User: The target is a transcriptional regulator from Eubacteriales, possibly just one domain of it.

Target sequence: MSEYLTEWFQGFEKGINSLDQKAKESFFYSCGRNCVEIGVKKVYEELYIDSGKKLDTFFLRLNEMKTVGGEIVNPGKVYDITFSHCVCELHRQGYIHSDCICECSRQSIIHVMKSLEPELQMQVDKISTVLGGGKECRFRISIEEDA

Starting minibinder: NPAVRYMVEQLEKLKEIVRKHYEGEEKRILLMVIEGFINLVKAEGPEAVLEHLRALKEFFEKAGDKEAAEILEDVLNN

Predicted complex (target, then binder):
């Protein structure tokens, strides 16, 4: 039953939190991809097409969604995607209490953005998370110019 | 690397045991976790996961899943 799984996750969080960033990226890569492949990726793809395939428009239109927000930090170059609450089922079910799971979200964002623009070079940084003590989850997407 | 390949093979077998023995949320979570460890072993080598696998073996022992625990015993003793 979930009681034993909850106990296991207590040790898991400690161990995963001690890993460097590259190791966390490797662990959560498949988690992030699989999380969005079920359905939400198509919602973003449709919104992007409806935005004329323009990133400025796409990020502003994220604010039309209920669980997501978007900001233009630097037009054509830097954008933020935001979530007002932690939506991770592992947190909602009581299994995870630290922001180690937010690497899964970062990987999901990378996967979605590559789906929208396969040739685009980008970096996604974790700016804040609710599990890390912030008011919201915020990830910054920076477009690399040599692509 | 033979040690990485062996551990990956055993963790793939563990995934099959989980598919047979667990359902719903517990199955999804366990498969996600084991897949994450496979990725980590490939990236960092076996030593990066040993402590986590010991804890996971303890989970299977408490759950009464001797088949899953034996896979992890074999991994941890090699």

All structures and outcomes here are computed predictions, not experimental measurements.

What does E26F/L40F/E44Q do to the binder?

Model: The modelled interface deteriorates, and the variant cannot be placed on the target with confidence. All three positions lie in binder helix 2. In the starting design, E26 grazes the target's N-terminus, while L40 and E44 rest against target A23. Glutamine removes a negative charge near target D20, which looks helpful on paper, but the two new rings may be too bulky. The starting design remains the running best.

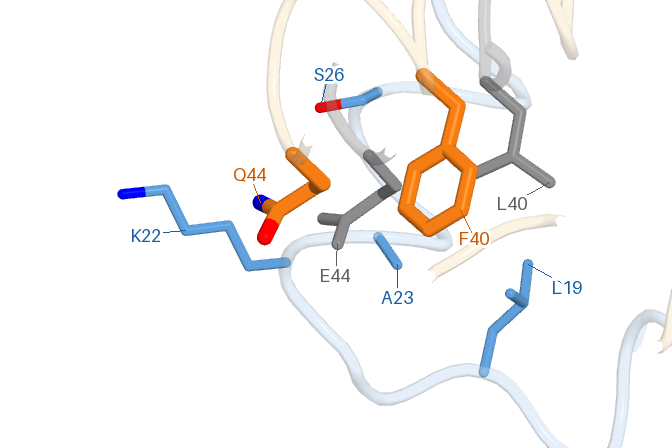
L40F and E44Q near target L19, K22, A23 and S26, with old side chains gray, new ones orange and target residues blue. In every panel, a dashed line is a polar contact in that particular model; a bond that most other predictions lack is treated as absent in the text.

User: What about A55L/A63L, in helix 3?

Model: The modelled interface is essentially unchanged. The alanines only brush target W8 and Y4. Binder L55 now reaches target G11, L63 lies against target M1 and Y4, and binder Y22 also meets M1. There seems to be room for larger side chains here but little reward, and neither is kept.

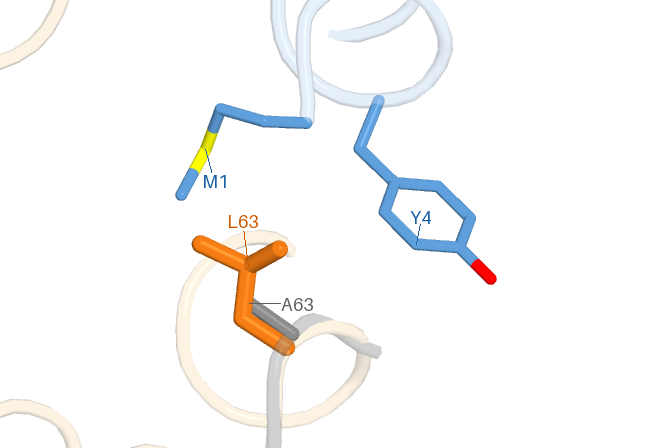
A63L beside target M1 and Y4.

User: And V33T/A43R, in helix 2?

Model: With this pair the modelled interface deteriorates, leaving no reliable pose. Binder V33 sits against target W8 and F9. Threonine has a similar shape but would bring a hydroxyl into that aromatic patch, a plausible penalty. Arginine also adds length and charge where binder A43 skims target S26, so either mutation could be responsible.

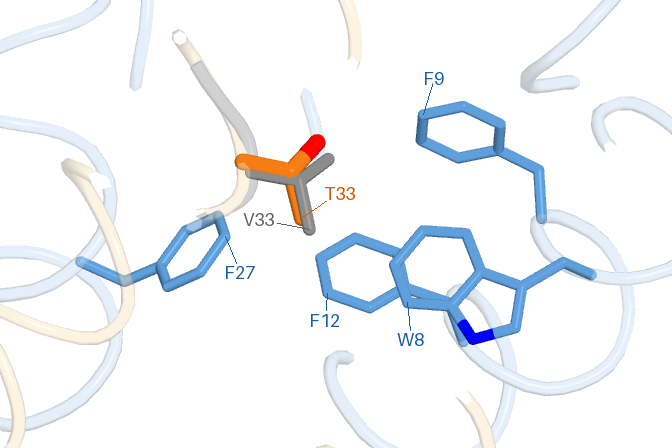
V33T among target W8, F9, F12 and F27.

User: How does E25L/M32Q/G36K fare?

Model: The modelled interface deteriorates, and the binder's placement becomes uncertain. In the running best, E25 lightly touches target Q93 and Y95, M32 nestles against target C31 and L90, and G36 just meets target F27. Glutamine would make a hydrophobic contact polar, and lysine may not fit where glycine lets helix 2 approach closely. Their separate effects are unknown.

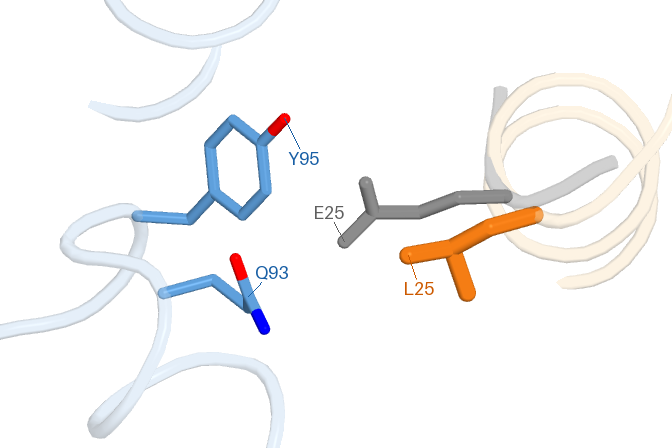
E25L near target Q93 and Y95, with the variant laid onto the earlier design's pose.

User: What happens with E25S/A55Q/L56I?

Model: The modelled interface holds about level. Binder S25 keeps a faint contact with target Q93 but no longer reaches Y95. In helix 3, Q55 skims target W8, G11 and F12, and I56 leans on W8 as the leucine does. The main hydrophobic contact survives, which may explain the tolerance. Nothing is carried forward.

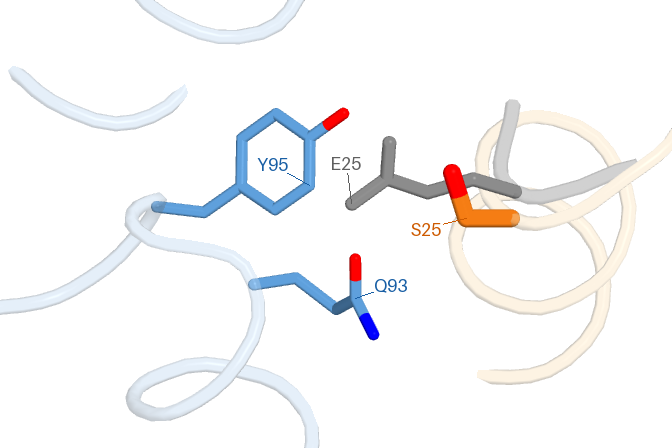
E25S near target Q93 and Y95.

User: What about E26D/A43L/A63R?

Model: Here the modelled interface deteriorates, with no dependable pose to inspect. The original residues make only glancing contacts: E26 with target M1, S2 and L5, A43 with target S26, and A63 with target Y4. Those contacts do not explain the loss. Both variants that enlarge A43 do poorly, but each has other mutations too.

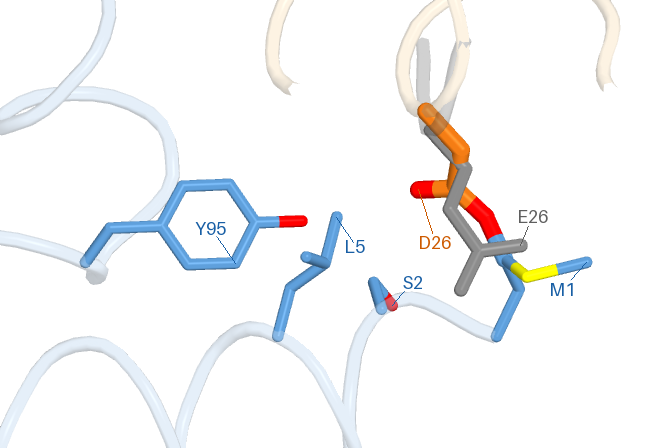
E26D near target M1, S2, L5 and Y95.

User: Does I17V alone change anything?

Model: The modelled interface stays much the same. Position 17 lies in binder helix 1, and neither isoleucine nor valine makes a lasting contact with the target. Trimming one carbon there appears to matter little, and the running best keeps I17.

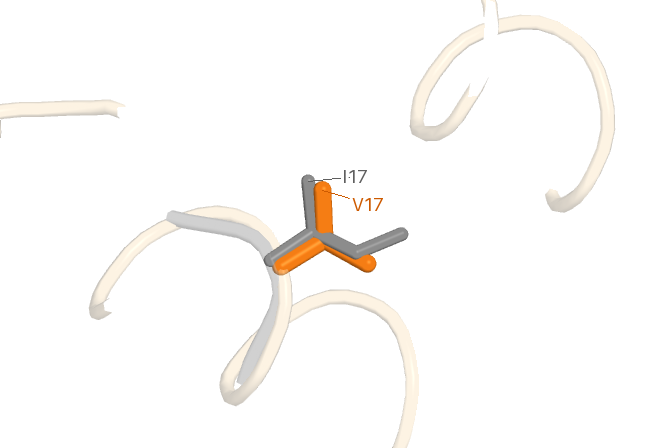
I17V, with no target residue close enough to be drawn.

User: What is the effect of E35K/L40Y?

Model: The modelled interface deteriorates, and no trustworthy pose emerges. Binder E35 hydrogen-bonds to target S30, and lysine reverses its charge and cannot accept that bond. Tyrosine puts a large ring where L40 meets target A23. Both aromatic replacements of L40 accompany a loss, suggesting limited space, although neither is tested alone.

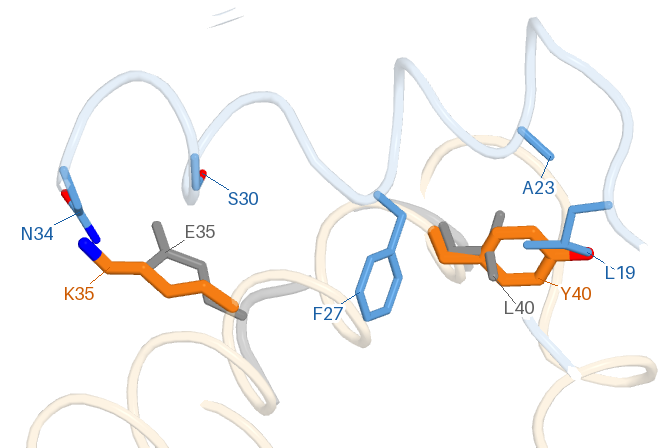
L40Y and E35K near target L19, A23, F27, S30 and N34.

User: And G36P by itself?

Model: Proline makes the modelled interface deteriorate, and the complex is no longer confidently predicted. G36 lies within binder helix 2, just touching target F27. Proline lacks the backbone NH needed for helical hydrogen bonding and adds a ring, so it probably distorts the helix, crowds the target, or both.

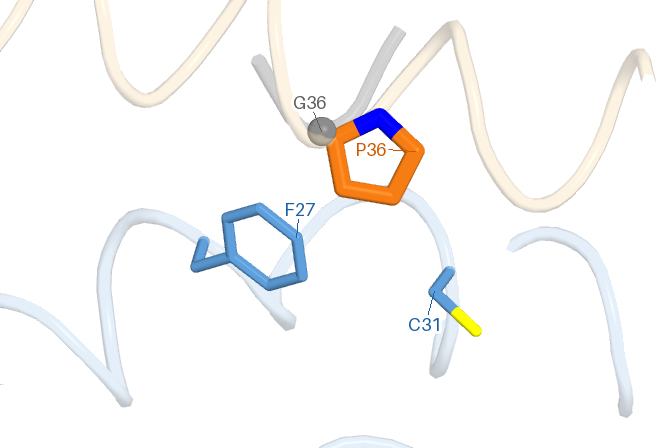
G36P beside target F27 and C31.

User: What does F37V do?

Model: The modelled interface deteriorates, again without a credible pose. Binder F37 extends from helix 2 to lie against target W8 and F27. Valine is hydrophobic too, but probably too short to span those rings, and it is less suited to a helix. As a single mutation, this points directly to the value of F37.

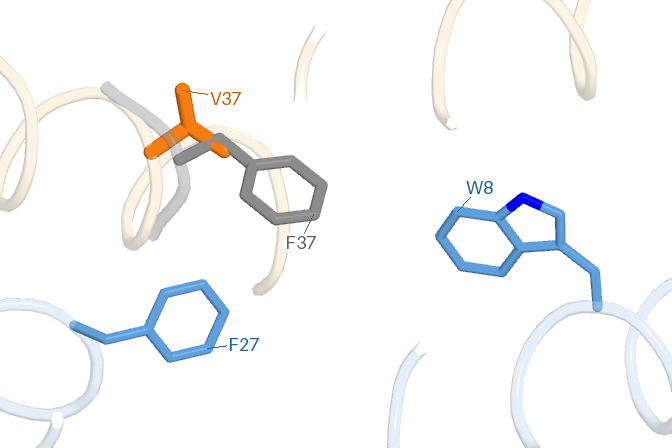
F37V beside target W8 and F27.

User: How about N39Q/E44I?

Model: For this variant the modelled interface deteriorates and the binding pose is in doubt. Binder N39 hydrogen-bonds to target S30 and the backbone of target S26. Glutamine has the same amide on a longer arm, which may misalign it. Isoleucine removes the charge near target D20 but adds a branch close to the helix backbone. Either could contribute, and the starting design is still the running best.

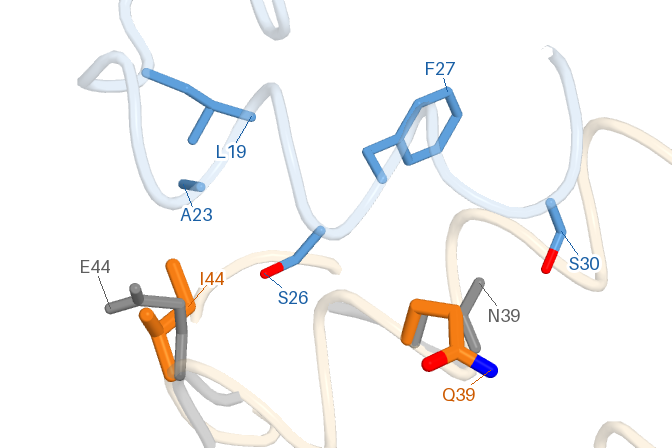
N39Q and E44I near target L19, A23, S26, F27 and S30.

User: What comes of N1S/E44M/H52F?

Model: The modelled interface improves, making this the running best. In helix 3, F52 meets the same target residues as the histidine, F12, G15 and I16, and its nonpolar ring probably suits them better. M44 only grazes target A23, but removes the like-charge pairing with target D20. The two earlier variants that neutralize this position do poorly, so that alone guarantees nothing. Binder residue 1 has no persistent target contact either way. All three mutations are carried forward, with the credit unresolved.

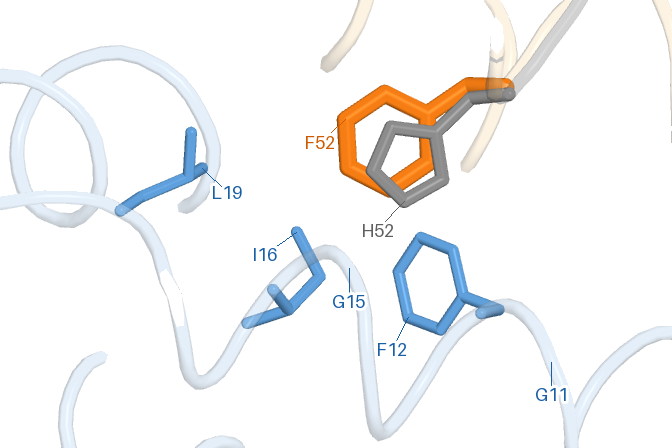
H52F beside target G11, F12, G15, I16 and L19.

User: From there, what does F52L/K62Y do?

Model: The modelled interface deteriorates. Binder L52 still touches target F12 and G15 but falls short of I16. Y62 stays against target Y4 but gives up the lysine's salt bridge with target E7. Binder F37 also loses target W8, although the backbone of binder A55 gains a hydrogen bond to it. The smaller side chain and the missing charge are both plausible causes, and neither mutation is kept.

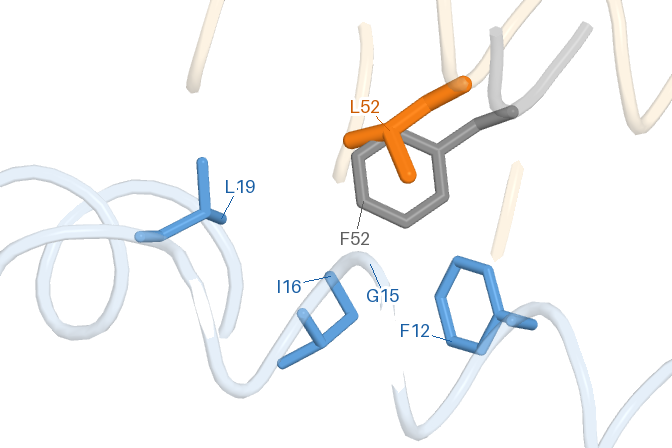
F52L near target F12, G15, I16 and L19.

User: And Y22L/F59W/A63D?

Model: Against the running best, the modelled interface deteriorates. In helix 3, F59 touches target Y4, L5 and W8; tryptophan keeps Y4 and L5 and hydrogen-bonds to target S2, but leaves W8. Binder L22, in a loop, and D63 both lose touch with target M1. The salt bridge from binder K62 to target E7 also disappears, perhaps because the larger ring or the new negative charge disturbs it.

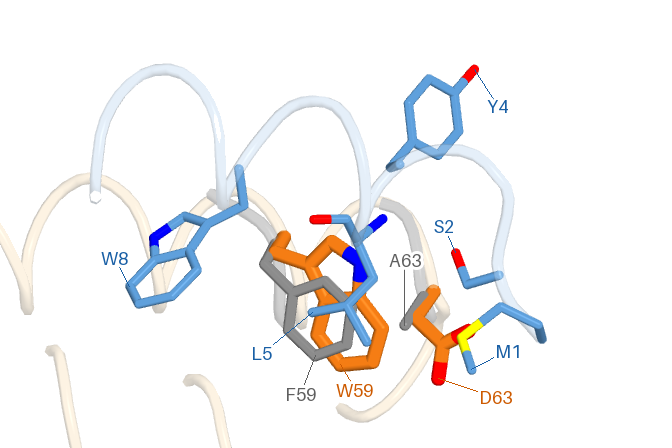
F59W and A63D near target M1, S2, Y4, L5 and W8.

User: What happens with I29A, in helix 2?

Model: The modelled interface improves greatly, and this becomes the running best. Binder I29 contacts target L5, F9, L90 and Y95, whereas alanine retains only F9 and Y95. Its neighbours gain, however: binder E26 and L30 now press against target L5, and V33 reaches target F12. Binder E25 also no longer sits near the like charge of target E89, while F59 loses target W8. The likely reading is that isoleucine props the helix away and alanine lets it settle. A residue with many contacts can still be too large.

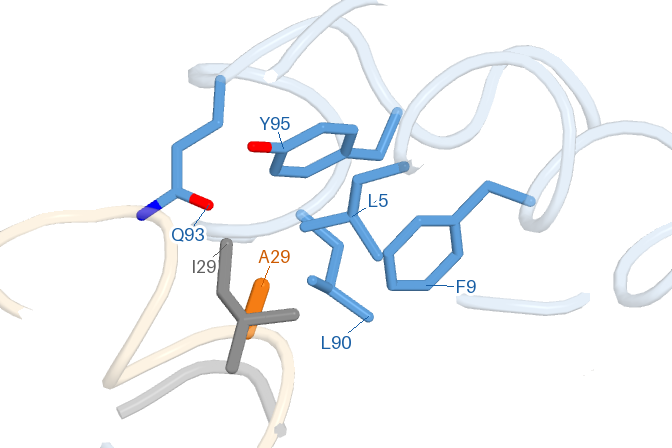
I29A among target L5, F9, L90, Q93 and Y95.

User: What does E25S/E26D do on that background?

Model: The modelled interface improves, and both mutations join the running best. Beforehand, binder E25 rests on target Q93, and E26 touches target M1, S2 and L5, hydrogen-bonding to the S2 backbone. Afterwards, S25 and D26 each hydrogen-bond to target Y95 through side chain and backbone, while keeping Q93 and L5 respectively. The shorter polar groups seem to gather the start of helix 2 around that tyrosine. Both appear in earlier variants that bring no gain, so their value may depend on each other, on A29, or on leaving out those earlier partners.

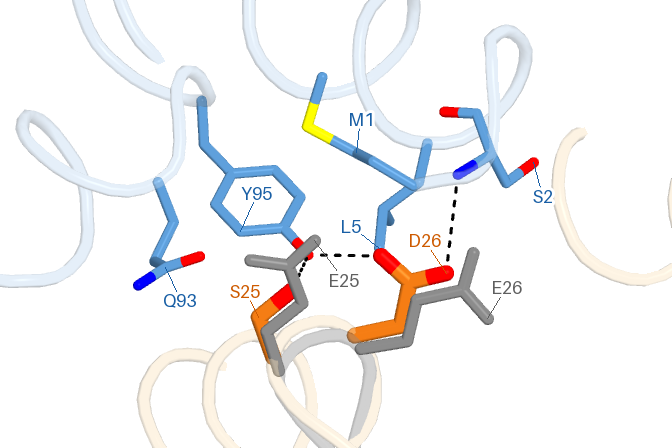
E26D and E25S near target M1, S2, L5, Q93 and Y95.

User: What about D26S?

Model: With serine there, the modelled interface deteriorates. Binder residue 26 loses its hydrogen bonds to target Y95 and only brushes Y95 and L5. Neighbouring S25 also loses its backbone bond and close packing with Y95. Aspartate therefore seems to support the whole local network, which a shorter, neutral side chain cannot sustain. D26 stays.

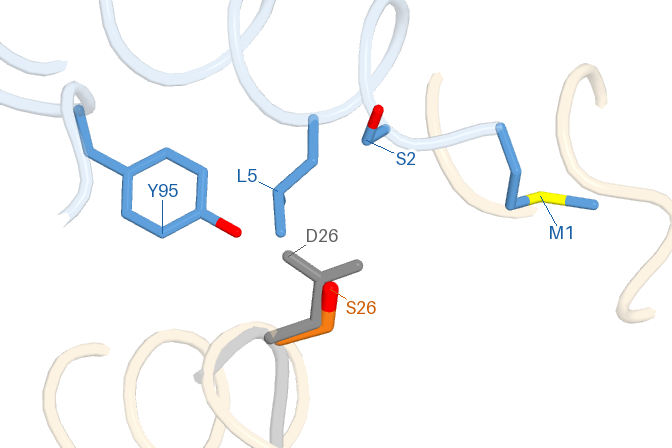
D26S near target M1, S2, L5 and Y95.

User: How does E35R/F59Q/K62A turn out?

Model: The modelled interface deteriorates sharply. Binder R35 lies against target S30 much as the glutamate does. Q59 touches target Y4 and W8 but loses L5, and A62 cannot form the salt bridge to target E7. Binder F37 also loses target F12. New contacts, including a backbone hydrogen bond from A62 to target Y4, do not compensate. Removing both the ring and the charge from helix 3 is a likely cause, though the charge reversal at 35 may contribute.

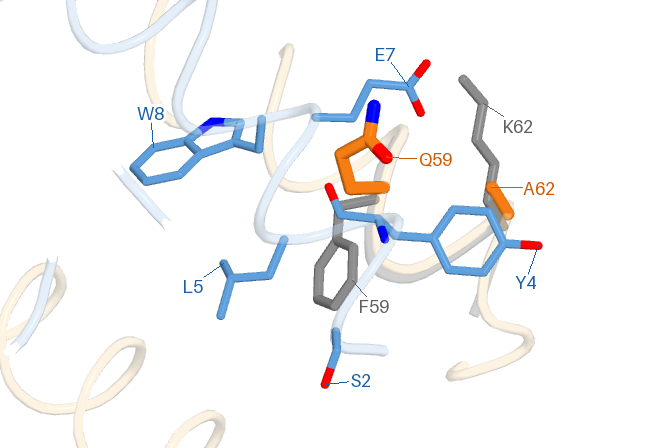
F59Q and K62A near target S2, Y4, L5, E7 and W8.

User: And L30M?

Model: The modelled interface deteriorates, so leucine is retained. Both side chains reach from helix 2 to target L5, but with methionine, binder V33 loses target F27. The longer, more flexible chain may seat the helix differently, though the contacts offer only a partial explanation.

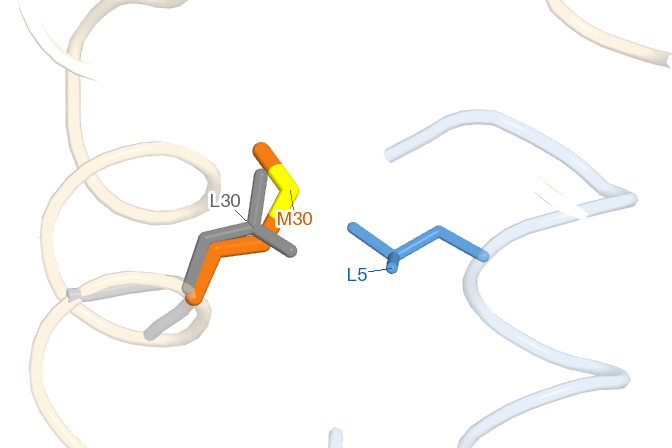
L30M beside target L5.

User: Which design is best overall, and what does this target want from a binder?

Model: The best carries N1S/E25S/E26D/I29A/E44M/H52F. Its modelled interface is confidently predicted and greatly improved over the start.

Final sequence: SPAVRYMVEQLEKLKEIVRKHYEGSDKRALLMVIEGFINLVKAMGPEAVLEFLRALKEFFEKAGDKEAAEILEDVLNN

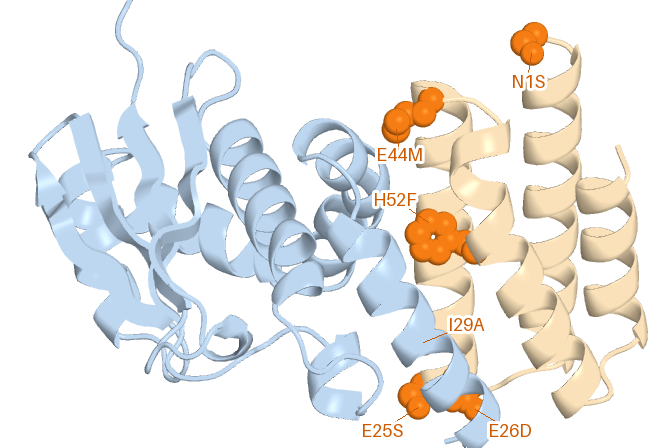
The whole final complex, with the target pale blue, the binder pale orange and side chains that differ from the start as orange spheres.

The predictions favor a closely seated helix 2 with a hydrophobic face for target L5, W8, F9, F12 and F27. Single mutations support a small alanine at binder position 29, leucine over methionine at 30, phenylalanine over valine at 37, and aspartate over serine at 26, where D26 joins S25 in hydrogen-bonding to target Y95. Binder V33 and G36 lie along the aromatic patch, and M32 covers target C31 and L90.

With less certainty, since these positions change only in groups, the predictions favor F52 against target F12, G15 and I16, F59 against Y4 and L5, and uncharged M44 near A23. Binder L56 rests on target W8. The polar contacts include binder N39 with target S30, and salt bridges from binder K62 to target E7 and binder R28 to target E89, the latter untested.

They disfavor isoleucine at 29, proline at 36 and shrinking F37. More tentatively, they argue against polar replacements at 32, 33 or 59, rings at 40, large residues at 43, and positive charge at 35 or its removal at 62.